# Mutating an antibody Fv against a LuxR-type regulator

Target, a LuxR C-terminal-related transcriptional regulator from Mycolicibacterium (possibly a single domain): MTTTRNATSDGCSCGFRQGQHLTSTATARPHLTERQREVILAWLQYGTKERVAEELFVTASTVKTHLQRVRQSYTDAGRPASSKFALFIRAVQDGLIDIRDDEMLRRFFANHDDR

Starting Fv: VH: DVQLQESGPSLVKPSQTLSLTCSVTGDSVTSDYWSWIRKFPGNRLEYMGFVNDDGKTYYNPSLKSRISITRDTSKNQYYLDLNSVTTEDTATYYCANLGNNYWGQGTLVTVSA VL: DIVLTQSPATLSVTPGNSVSLSCRASQSVSIFFHWYQQKSHESPRLLIKYVSQRVSGIPSRFSGSGSGTDFTLSINSVETEDFGMYFCQQSSGGTLTFGGGTKLEIK

A model of the two together, with the target as the first chain:
């Protein structure tokens, strides 16, 4: 829904609204803790909650809860990350993953391709 | 701001239990994993163990028969107990959250008769 | 358990020269591999996280690389404030260990 609109009308400019306010959705950054960043990286690298749980020494249920909170934080920032691919794109946009670092990228893709 | 501060005795006699407290402000001890690390004379670091966000613990196998890490969520503190200490346990003890790079200032504990 | 072996134990360098510090793991480790610096009378300081990602505020002369069992911390044009201890750390497979450290000292 577009909420901002500017309209010229007879004798009153106070009712003008123009377009959508897009800055809140494209540039907003979620508030992620370092733990949440660690969960994102492990999730993107290992691909299963069970493997993430083993690496982080918690339960798979706890991993699920962390991922839900991460996704909610992105939704609250207007930048949904509902799929693993979407979350990967968000991680790149937000600097958690440097796409110019070939060694880092190979780790993410090699593990997924072999499964 | 997150701050970690170690407290406890600076001198412990051999065969006693070394007990330290880490007080955490600015974050919850249930939000992440919280660690104890020590540095020996000669600058070697040893990871001792952690308590995780759901209360699960990990202990370095070399210490497993002697170490206990616990927490008190109402005080926002976590603790180190190291039993049956010897002079080889003389070290600077740090509490830390490694993932967020939070470290206490360290406390030197000397084990001597 | 995964053993991290750092070499050399001591590295003497003239400021302005570049160095590489090695860390070798006894078995393959995950992306959760990090480098710490510790100067005298200070707490350890995280330099590089996830093998190669420099922490905010760390000078660009520090870089990390490696995979599997072999990892390197590189310091281009060492400065006098860089002298001290360097440790690698890993947390793969439910274990968390530090390397034995490399002391970087003035030549």
């Amino acid at each position: 829904m577009t909420t901002t609109r500017n309209a010229t009308s007879d004798g009153c400019s106070c009712g003008f609204r123009q377009g959508q306010h897009l800055t809140s959705t494209a540039t907003a950054r979620p508030h992620l803790t370092e733990r949440q960043r660690e969960v994102i990286l492990a999730w993107l690298q290992y691909g299963t909650k069970e493997r993430v749980a083993e690496e982080l020494f918690v339960t798979a249920s706890t991993v699920k809860t962390h991922l839900q909170r991460v996704r909610q934080s992105y939704t609250d920032a207007g930048r949904p990350a509902s799929s693993k691919f979407a979350l990967f794109i968000r991680a790149v946009q937000d600097g958690l993953i440097d796409i110019r670092d070939d060694e880092m990228l190979r780790r993410f893709f090699a593990n997924h391709d072999d499964r | 701001d997150v701050q970690l501060q170690e407290s406890g005795p600076s001198l412990v006699k051999p065969s006693q239990t070394l007990s330290l407290t880490c007080s955490v402000t600015g974050d919850s001890v249930t939000s992440d994993y919280w660690s104890w690390i020590r540095k020996f004379p000669g600058n070697r670091l040893e990871y001792m163990g952690f308590v995780n966000d759901d209360g699960k613990t990990y202990y370095n196998p070399s210490l497993k028969s002697r170490i206990s890490i616990t927490r008190d969520t109402s005080k926002n503190q976590y603790y180190l107990d190291l039993n049956s200490v010897t002079t080889e346990d003389t070290a600077t003890y740090y509490c830390a959250n490694l993932g967020n790079n939070y470290w206490g200032q360290g406390t030197l504990v000397t084990v001597s008769a | 358990d995964i053993v991290l072996t750092q070499s050399p134990a001591t590295l003497s360098v003239t400021p302005g020269n570049s160095v590489s510090l090695s860390c070798r793991a006894s078995q393959s480790v995950s992306i959760f591999f990090h480098w710490y610096q510790q100067k005298s009378h200070e707490s350890p300081r995280l330099l590089i996280k996830y093998v190669s990602q420099r922490v905010s505020g760390i000078p660009s002369r520090f870089s990390g690389s490696g995979s599997g069992t072999d990892f390197t911390l590189s310091i281009n044009s060492v400065e006098t404030e860089d002298f001290g201890m360097y440790f690698c750390q890993q947390s793969s497979g439910g274990t968390l260990t530090f390397g034995g450290g490399t002391k970087l000292e003035i030549k």

The site was largely helical. The heavy chain lay against target R35, H66 and the loop around F57, while the light chain covered target L41, A42, D101 and R107. Both chains reached target E34. Numbering runs sequentially along each chain.

All structures and binding effects here are computed, not measured, and may be mistaken. Each mutant was built on and compared with the reference, the best design up to that point.

## 1. Heavy-chain Y58L, light-chain S91V and S92T

This mutant combined Y to L at heavy-chain position 58 with S to V at light-chain position 91 and S to T at 92. The tyrosine had rested against target F57, and both serines grazed target E55.

It was predicted to bind worse and could not be placed reliably. Losing an aromatic partner for F57 may have mattered, but the three effects could not be separated.

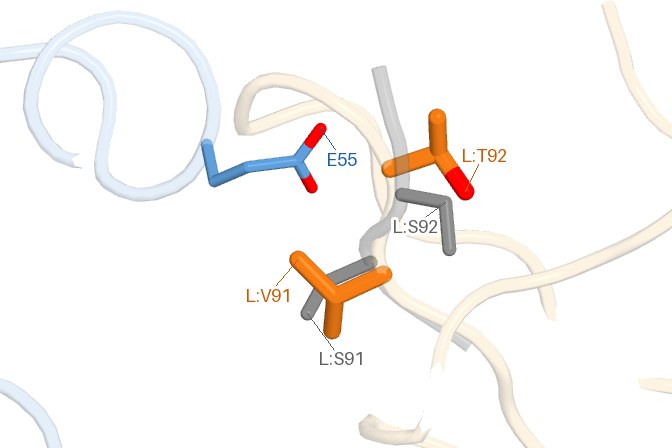
Light-chain S91V and S92T near target E55, overlaid on the earlier pose, with old side chains gray, new ones orange and target residues blue. Each close-up shows one of several predicted models, with close polar atoms joined by dashes; the text goes by what most predictions agree on, which may be fewer bonds.

## 2. Light-chain G94L

The mutation was G to L at light-chain position 94, a CDR-L3 residue that brushed target E54 and F57.

The predicted effect was negative, and no dependable pose emerged. Leucine may have crowded the loop or restricted a backbone that needed glycine's flexibility.

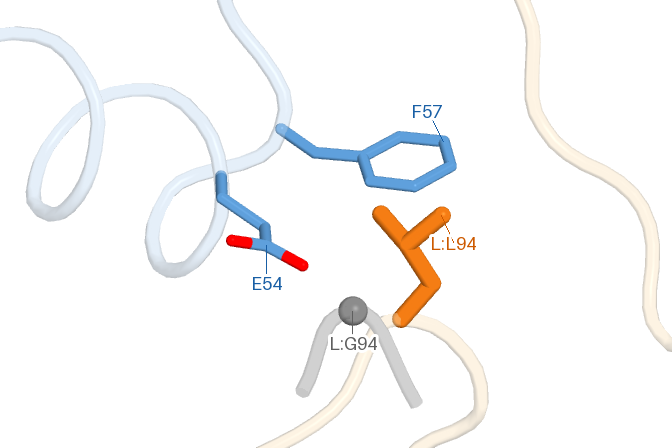
Light-chain G94L overlaid on the earlier pose, beside target E54 and F57.

## 3. Heavy-chain N100Y

In CDR-H3, the change was N to Y at heavy-chain position 100. The asparagine had touched target E34 and hydrogen-bonded to its backbone.

Tyrosine was expected to reduce affinity. The pose was uncertain, but a large ring plausibly could not reproduce the compact amide's bond.

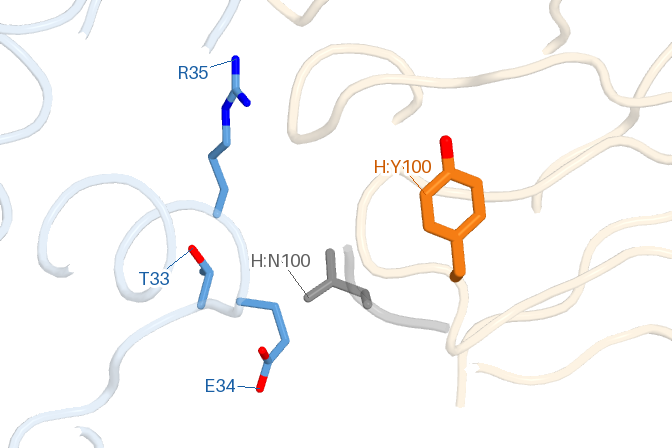
Heavy-chain N100Y overlaid on the earlier pose, near target T33, E34 and R35.

## 4. Heavy-chain D54P

This mutant carried D to P at heavy-chain position 54, where CDR-H2 skimmed target V58, T59 and T62.

Binding was predicted to be worse, with no trustworthy pose. Proline may have distorted a loop whose neighboring residues made several hydrogen bonds to the target.

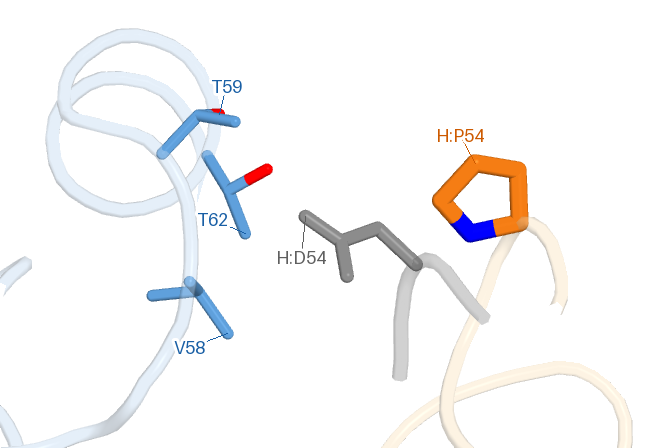
Heavy-chain D54P overlaid on the earlier pose, near target V58, T59 and T62.

## 5. Light-chain S52R

The CDR-L2 mutation S to R at light-chain position 52 replaced a serine hydrogen-bonded to target D101.

The mutant was predicted to bind better and became the reference. Arginine lay against D101 and formed a salt bridge, so charge pairing probably explained the gain. Light-chain S67 also met target E103, and the backbone bond to target R107 passed from light-chain G66 to V29.

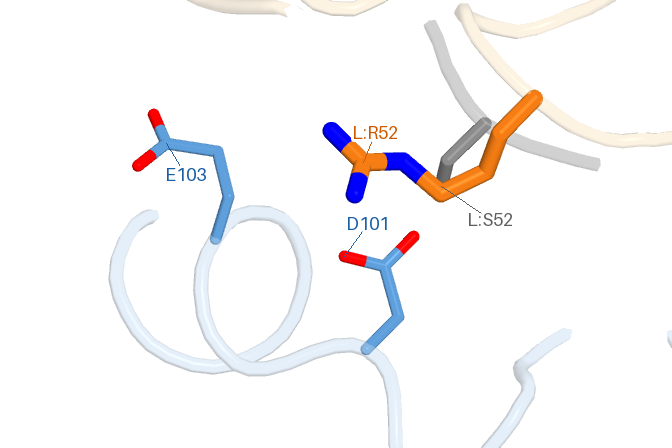
Light-chain S52R with target D101 and E103.

## 6. Light-chain V29H, Y50F and L96D

The light chain received V to H at position 29, Y to F at 50 and L to D at 96. The valine's backbone had bonded to target R107, the tyrosine touched target L41, and the leucine had no lasting target contact.

The predicted effect was strongly negative, and the pose was unreliable. Position 96 usually lies between the antibody's domains, where a charge could be disruptive, but no mutation was tested alone.

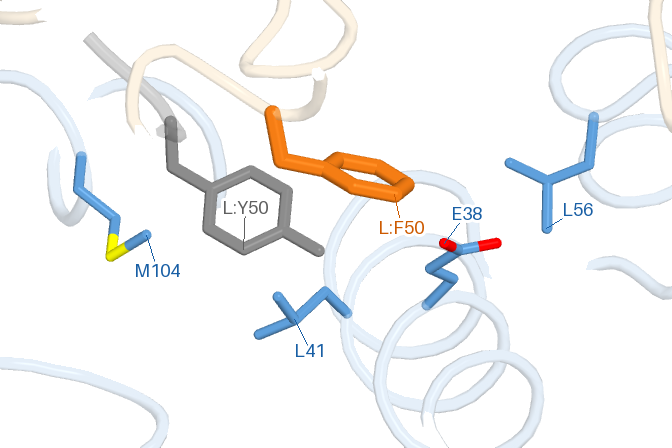
Light-chain Y50F among target E38, L41, L56 and M104.

## 7. Heavy-chain D53E

The mutation D to E at heavy-chain position 53 lengthened a CDR-H2 side chain that hydrogen-bonded to target H66.

This was expected to enhance affinity greatly, and it was carried forward. Glutamate kept that bond, nestled against target T62 and H66, and formed a salt bridge with target R35. The extra methylene apparently let one acid reach both partners. Heavy-chain D54 gained contact with target T59, while heavy-chain N52 lost its bond to R35.

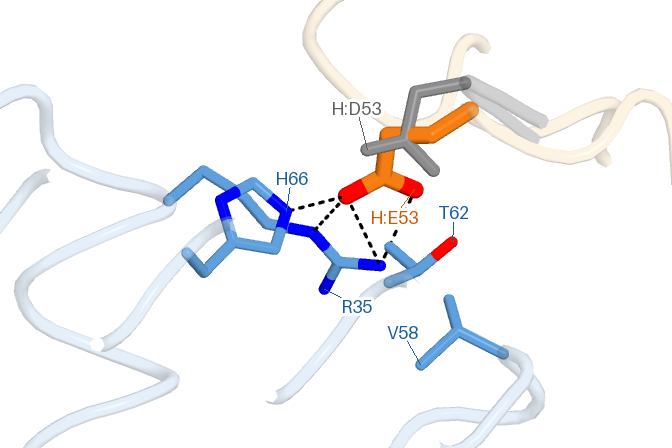
Heavy-chain D53E with target R35, V58, T62 and H66.

## 8. Light-chain V29N

Here the change was V to N at light-chain position 29, whose backbone bonded to target R107.

Predicted binding was about the same, so the reference stayed. Asparagine made no persistent target contact, suggesting that the backbone bond contributed little.

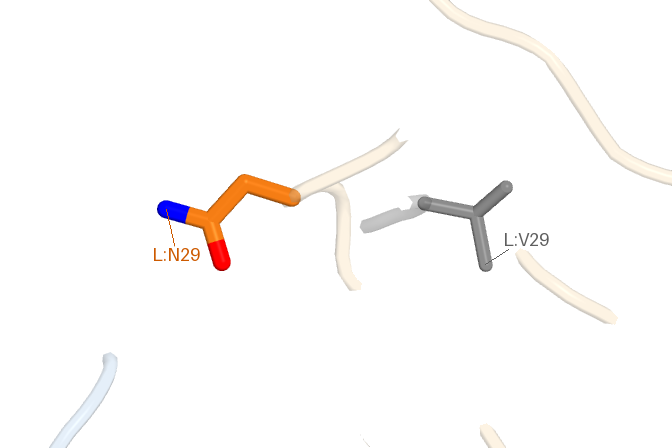
Light-chain V29N, with no target residue close enough to draw.

## 9. Heavy-chain D32V, Y33A and K56Q

The heavy chain took D to V at position 32, Y to A at 33 and K to Q at 56. The aspartate and tyrosine had both touched target R35, the aspartate through a salt bridge, and the lysine lay against target F57.

Together they were expected to reduce affinity. Valine touched R35 without pairing with its charge, alanine lost contact, and glutamine only skimmed target F57, V58 and T59. Any of these losses could have contributed.

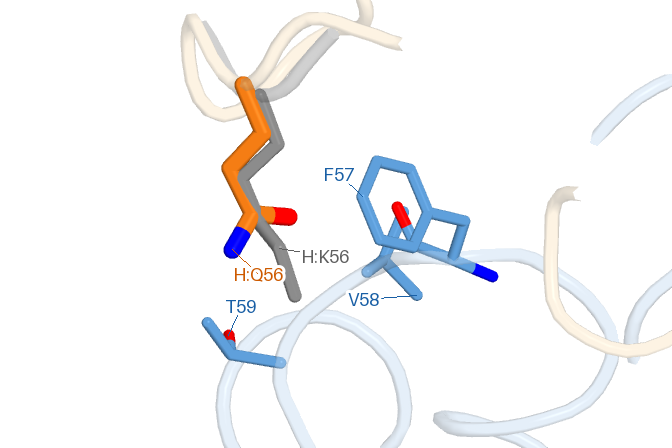
Heavy-chain K56Q beside target F57, V58 and T59.

## 10. Light-chain K49L

The framework mutation K to L at light-chain position 49 replaced a lysine that formed a salt bridge with target E34.

The mutant was predicted to bind far worse. Leucine still touched E34, but offered its carboxylate only hydrocarbon. The lost charge pair was the likely cause, although light-chain R52 also lost some contact with target D101.

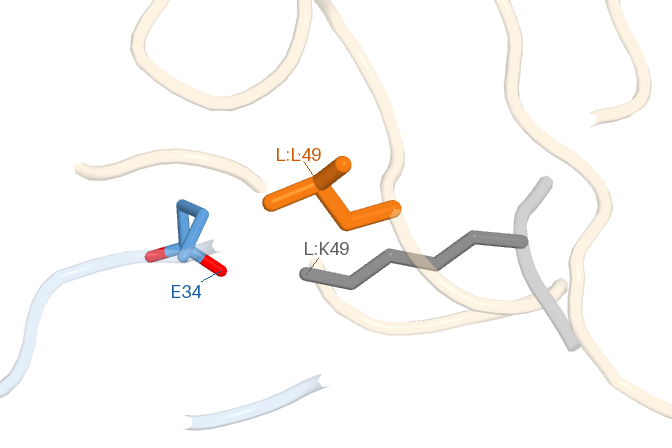
Light-chain K49L with target E34.

## 11. Light-chain Y50R, R52H and Q53I

The light chain's CDR-L2 received Y to R at position 50, R to H at 52 and Q to I at 53. The old residues had respectively touched target L41, paired with target D101 and bonded to the backbone of target L96.

A large drop in affinity was predicted. The pose shifted, and the new arginine kept L41 contact and paired with target E34. However, histidine scarcely reached D101 and isoleucine had no stable contact. Those losses probably outweighed the new salt bridge.

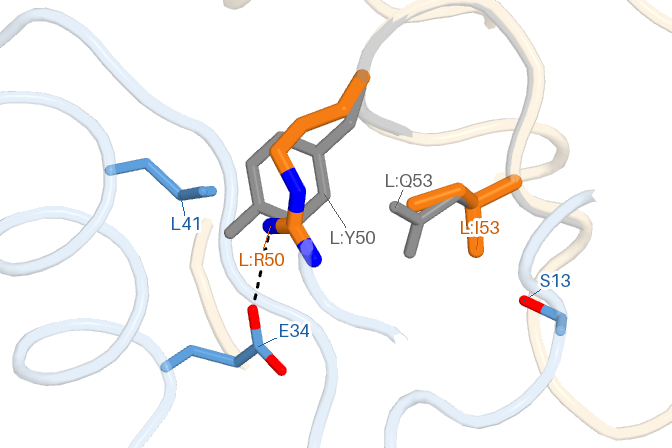
Light-chain Y50R and Q53I with target S13, E34 and L41, the old binder overlaid on the new pose.

## 12. Heavy-chain D32S and T57I, light-chain F32W

This mutant joined D to S at heavy-chain position 32 and T to I at 57 with F to W at light-chain position 32. The aspartate had paired with target R35, the threonine grazed target F57, and the phenylalanine touched target E38, L41, A42 and E55.

The predicted effect was neutral, and the reference stood. Serine gave up the salt bridge, and isoleucine remained peripheral. Tryptophan lost E38 but hydrogen-bonded to target Y46 and E55, so gains and losses may have cancelled.

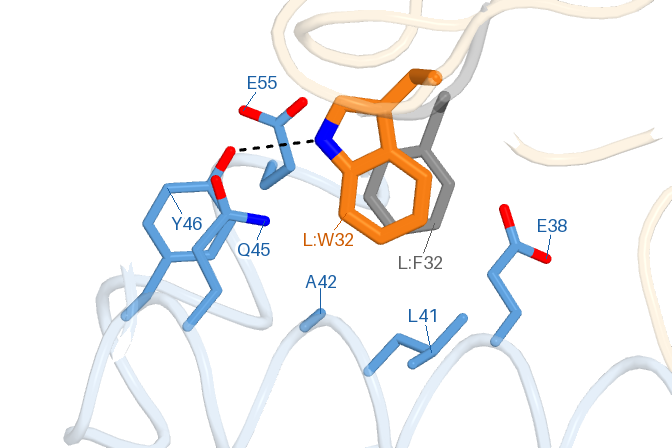
Light-chain F32W among target E38, L41, A42, Y46 and E55.

## 13. Light-chain S30N, Y50W and G93D

The light-chain mutations were S to N at position 30, Y to W at 50 and G to D at 93. The serine and the glycine's backbone had bonded to target E55, and the tyrosine touched target L41.

Affinity was expected to stay roughly level, and none was kept. Asparagine bonded to target Y46 and R107, while tryptophan spread over target R37, E38, L41 and L96. Aspartate retained the backbone bond but brought a negative charge near E55, perhaps offsetting those gains.

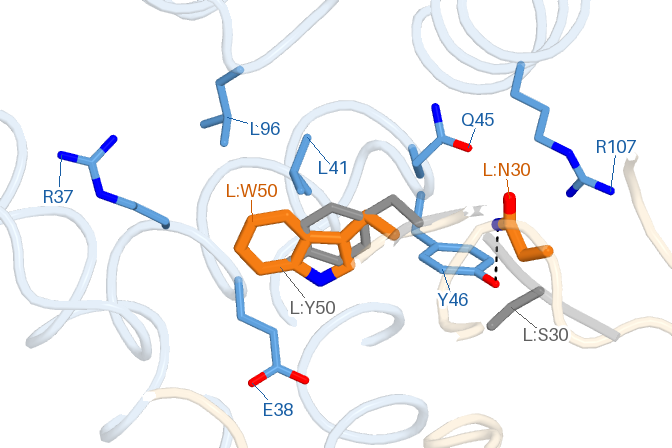
Light-chain Y50W and S30N near target R37, E38, L41, Y46, L96 and R107.

## 14. Light-chain G93T

The change was G to T at light-chain position 93, whose backbone bonded to target E55.

Binding was predicted to be much worse, and no credible pose was found. Since aspartate had been accommodated here in mutant 13, threonine's branching next to the backbone may have been the problem.

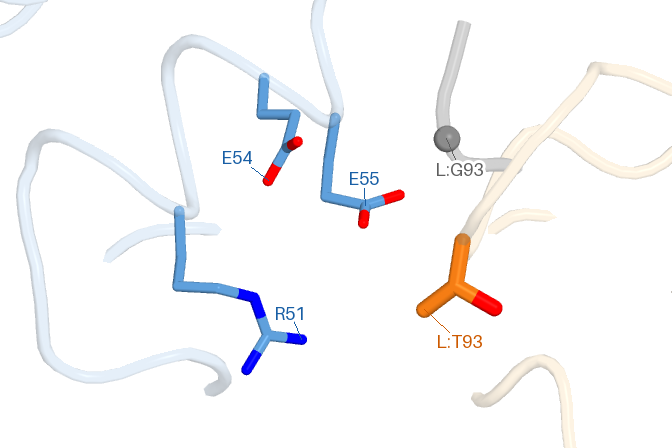
Light-chain G93T near target R51, E54 and E55.

## 15. Light-chain S30D

The mutation S to D at light-chain position 30 replaced a hydrogen-bond donor to target E55.

Its predicted effect was negative. Aspartate formed a salt bridge with target R107, but the E55 bond disappeared, along with the contacts of light-chain V29 and S67. An acid probably sat poorly so near E55.

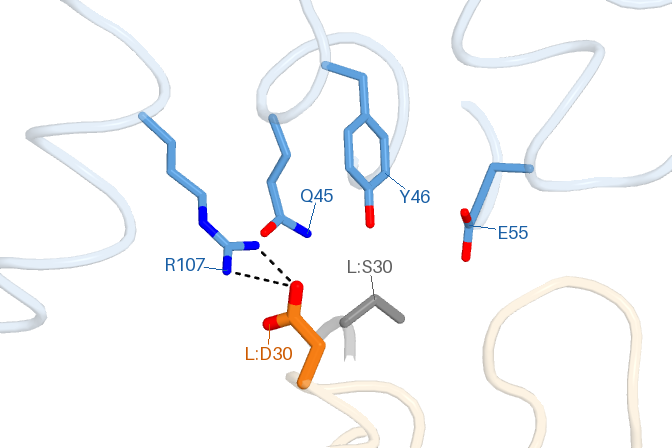
Light-chain S30D with target Q45, Y46, E55 and R107.

## 16. Light-chain S91D

This mutant had S to D at light-chain position 91, which only lightly touched target E55.

It was expected to reduce affinity sharply and gave no reliable pose. Mutant 1, with valine here, had also been predicted to bind worse, so the position may need a small, uncharged polar residue. The contacts did not settle this.

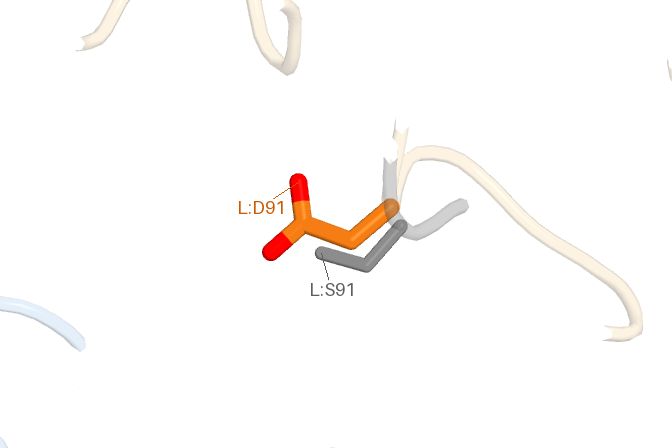
Light-chain S91D overlaid on the earlier pose, with no target residue close enough to draw.

## 17. Heavy-chain D32E

In CDR-H1, D to E at heavy-chain position 32 lengthened an acid that formed a salt bridge with target R35.

The mutant was predicted to bind worse. Glutamate still touched R35 but bonded to its backbone instead of pairing with its charge. Aspartate's shorter reach seemed better matched to this spot.

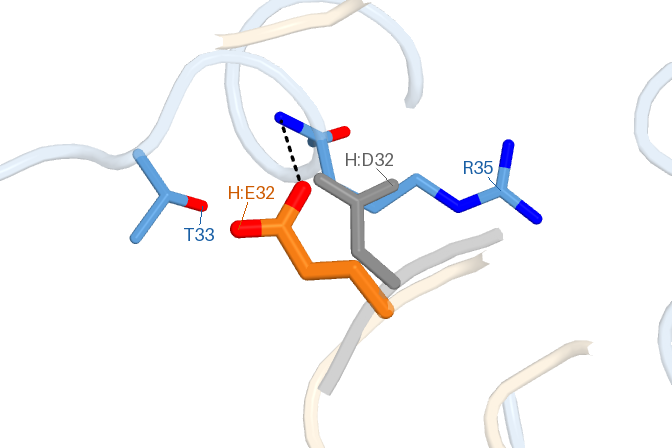
Heavy-chain D32E with target T33 and R35.

## 18. Heavy-chain Y33R and K56R, light-chain V51I

This mutant combined Y to R at heavy-chain position 33 and K to R at 56 with V to I at light-chain position 51. The tyrosine had touched target R35 and the lysine target F57, while the valine had no consistent contact.

The combination was expected to enhance affinity and became the reference. Heavy-chain R33 paired with target E38, despite sitting near the positive R35. Heavy-chain R56 kept F57 contact and bonded to the backbone of target V58, and the isoleucine reached target R107. Each could have helped, but none was isolated.

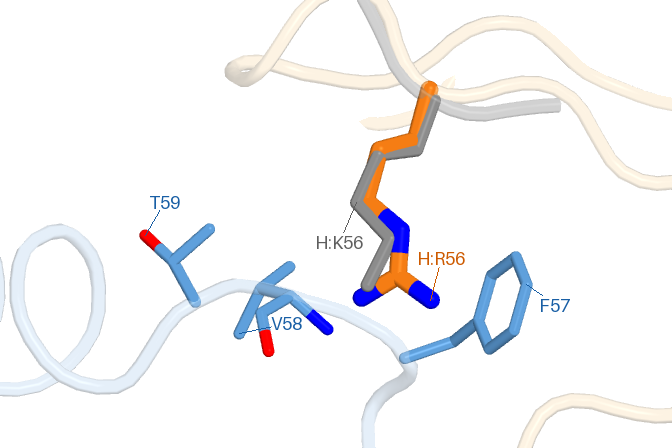
Heavy-chain K56R with target F57, V58 and T59.

## The resulting design

Mutant 18 was the best overall: VH: DVQLQESGPSLVKPSQTLSLTCSVTGDSVTSDRWSWIRKFPGNRLEYMGFVNEDGRTYYNPSLKSRISITRDTSKNQYYLDLNSVTTEDTATYYCANLGNNYWGQGTLVTVSA VL: DIVLTQSPATLSVTPGNSVSLSCRASQSVSIFFHWYQQKSHESPRLLIKYIRQRVSGIPSRFSGSGSGTDFTLSINSVETEDFGMYFCQQSSGGTLTFGGGTKLEIK

It carried heavy-chain Y33R, D53E and K56R with light-chain V51I and S52R. It was predicted to bind far better than the starting Fv, with a confidently modelled interface.

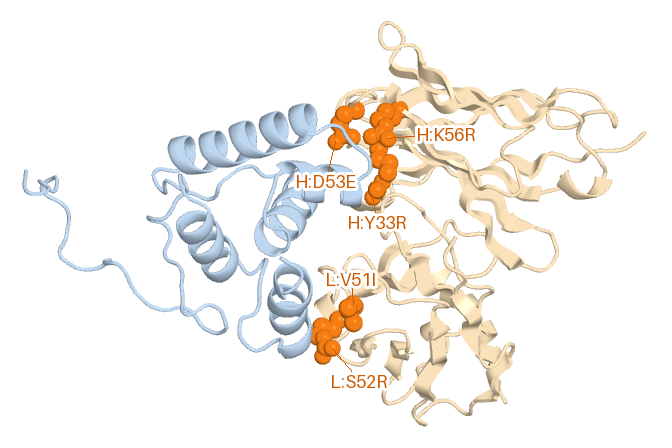
The final complex, with the target pale blue, the binder pale orange and the changed side chains as orange spheres.

## What this target wants

The predictions favored opposite charges with the right reach. Target R35 was best served by a short acid at heavy-chain position 32 and a longer one at 53, which also reached target H66. Target E34 and D101 favored basic residues at light-chain positions 49 and 52. Arginines at heavy-chain positions 33 and 56 suited target E38 and the F57 loop, though they were supported only as part of a combination.

Aromatic residues at heavy-chain position 50 and light-chain positions 32 and 50 covered target F57, A42 and L41. Beside target E54 and E55, the predictions favored keeping light-chain S30, S91, G93 and G94 small and uncharged.

They disfavored acids at light-chain positions 30 and 91, branched residues at 93 and 94, and loss of the charge at 49. In the heavy chain, they disfavored proline at 54 and tyrosine at 100. A new salt bridge did not ensure better predicted binding when existing contacts were lost with it.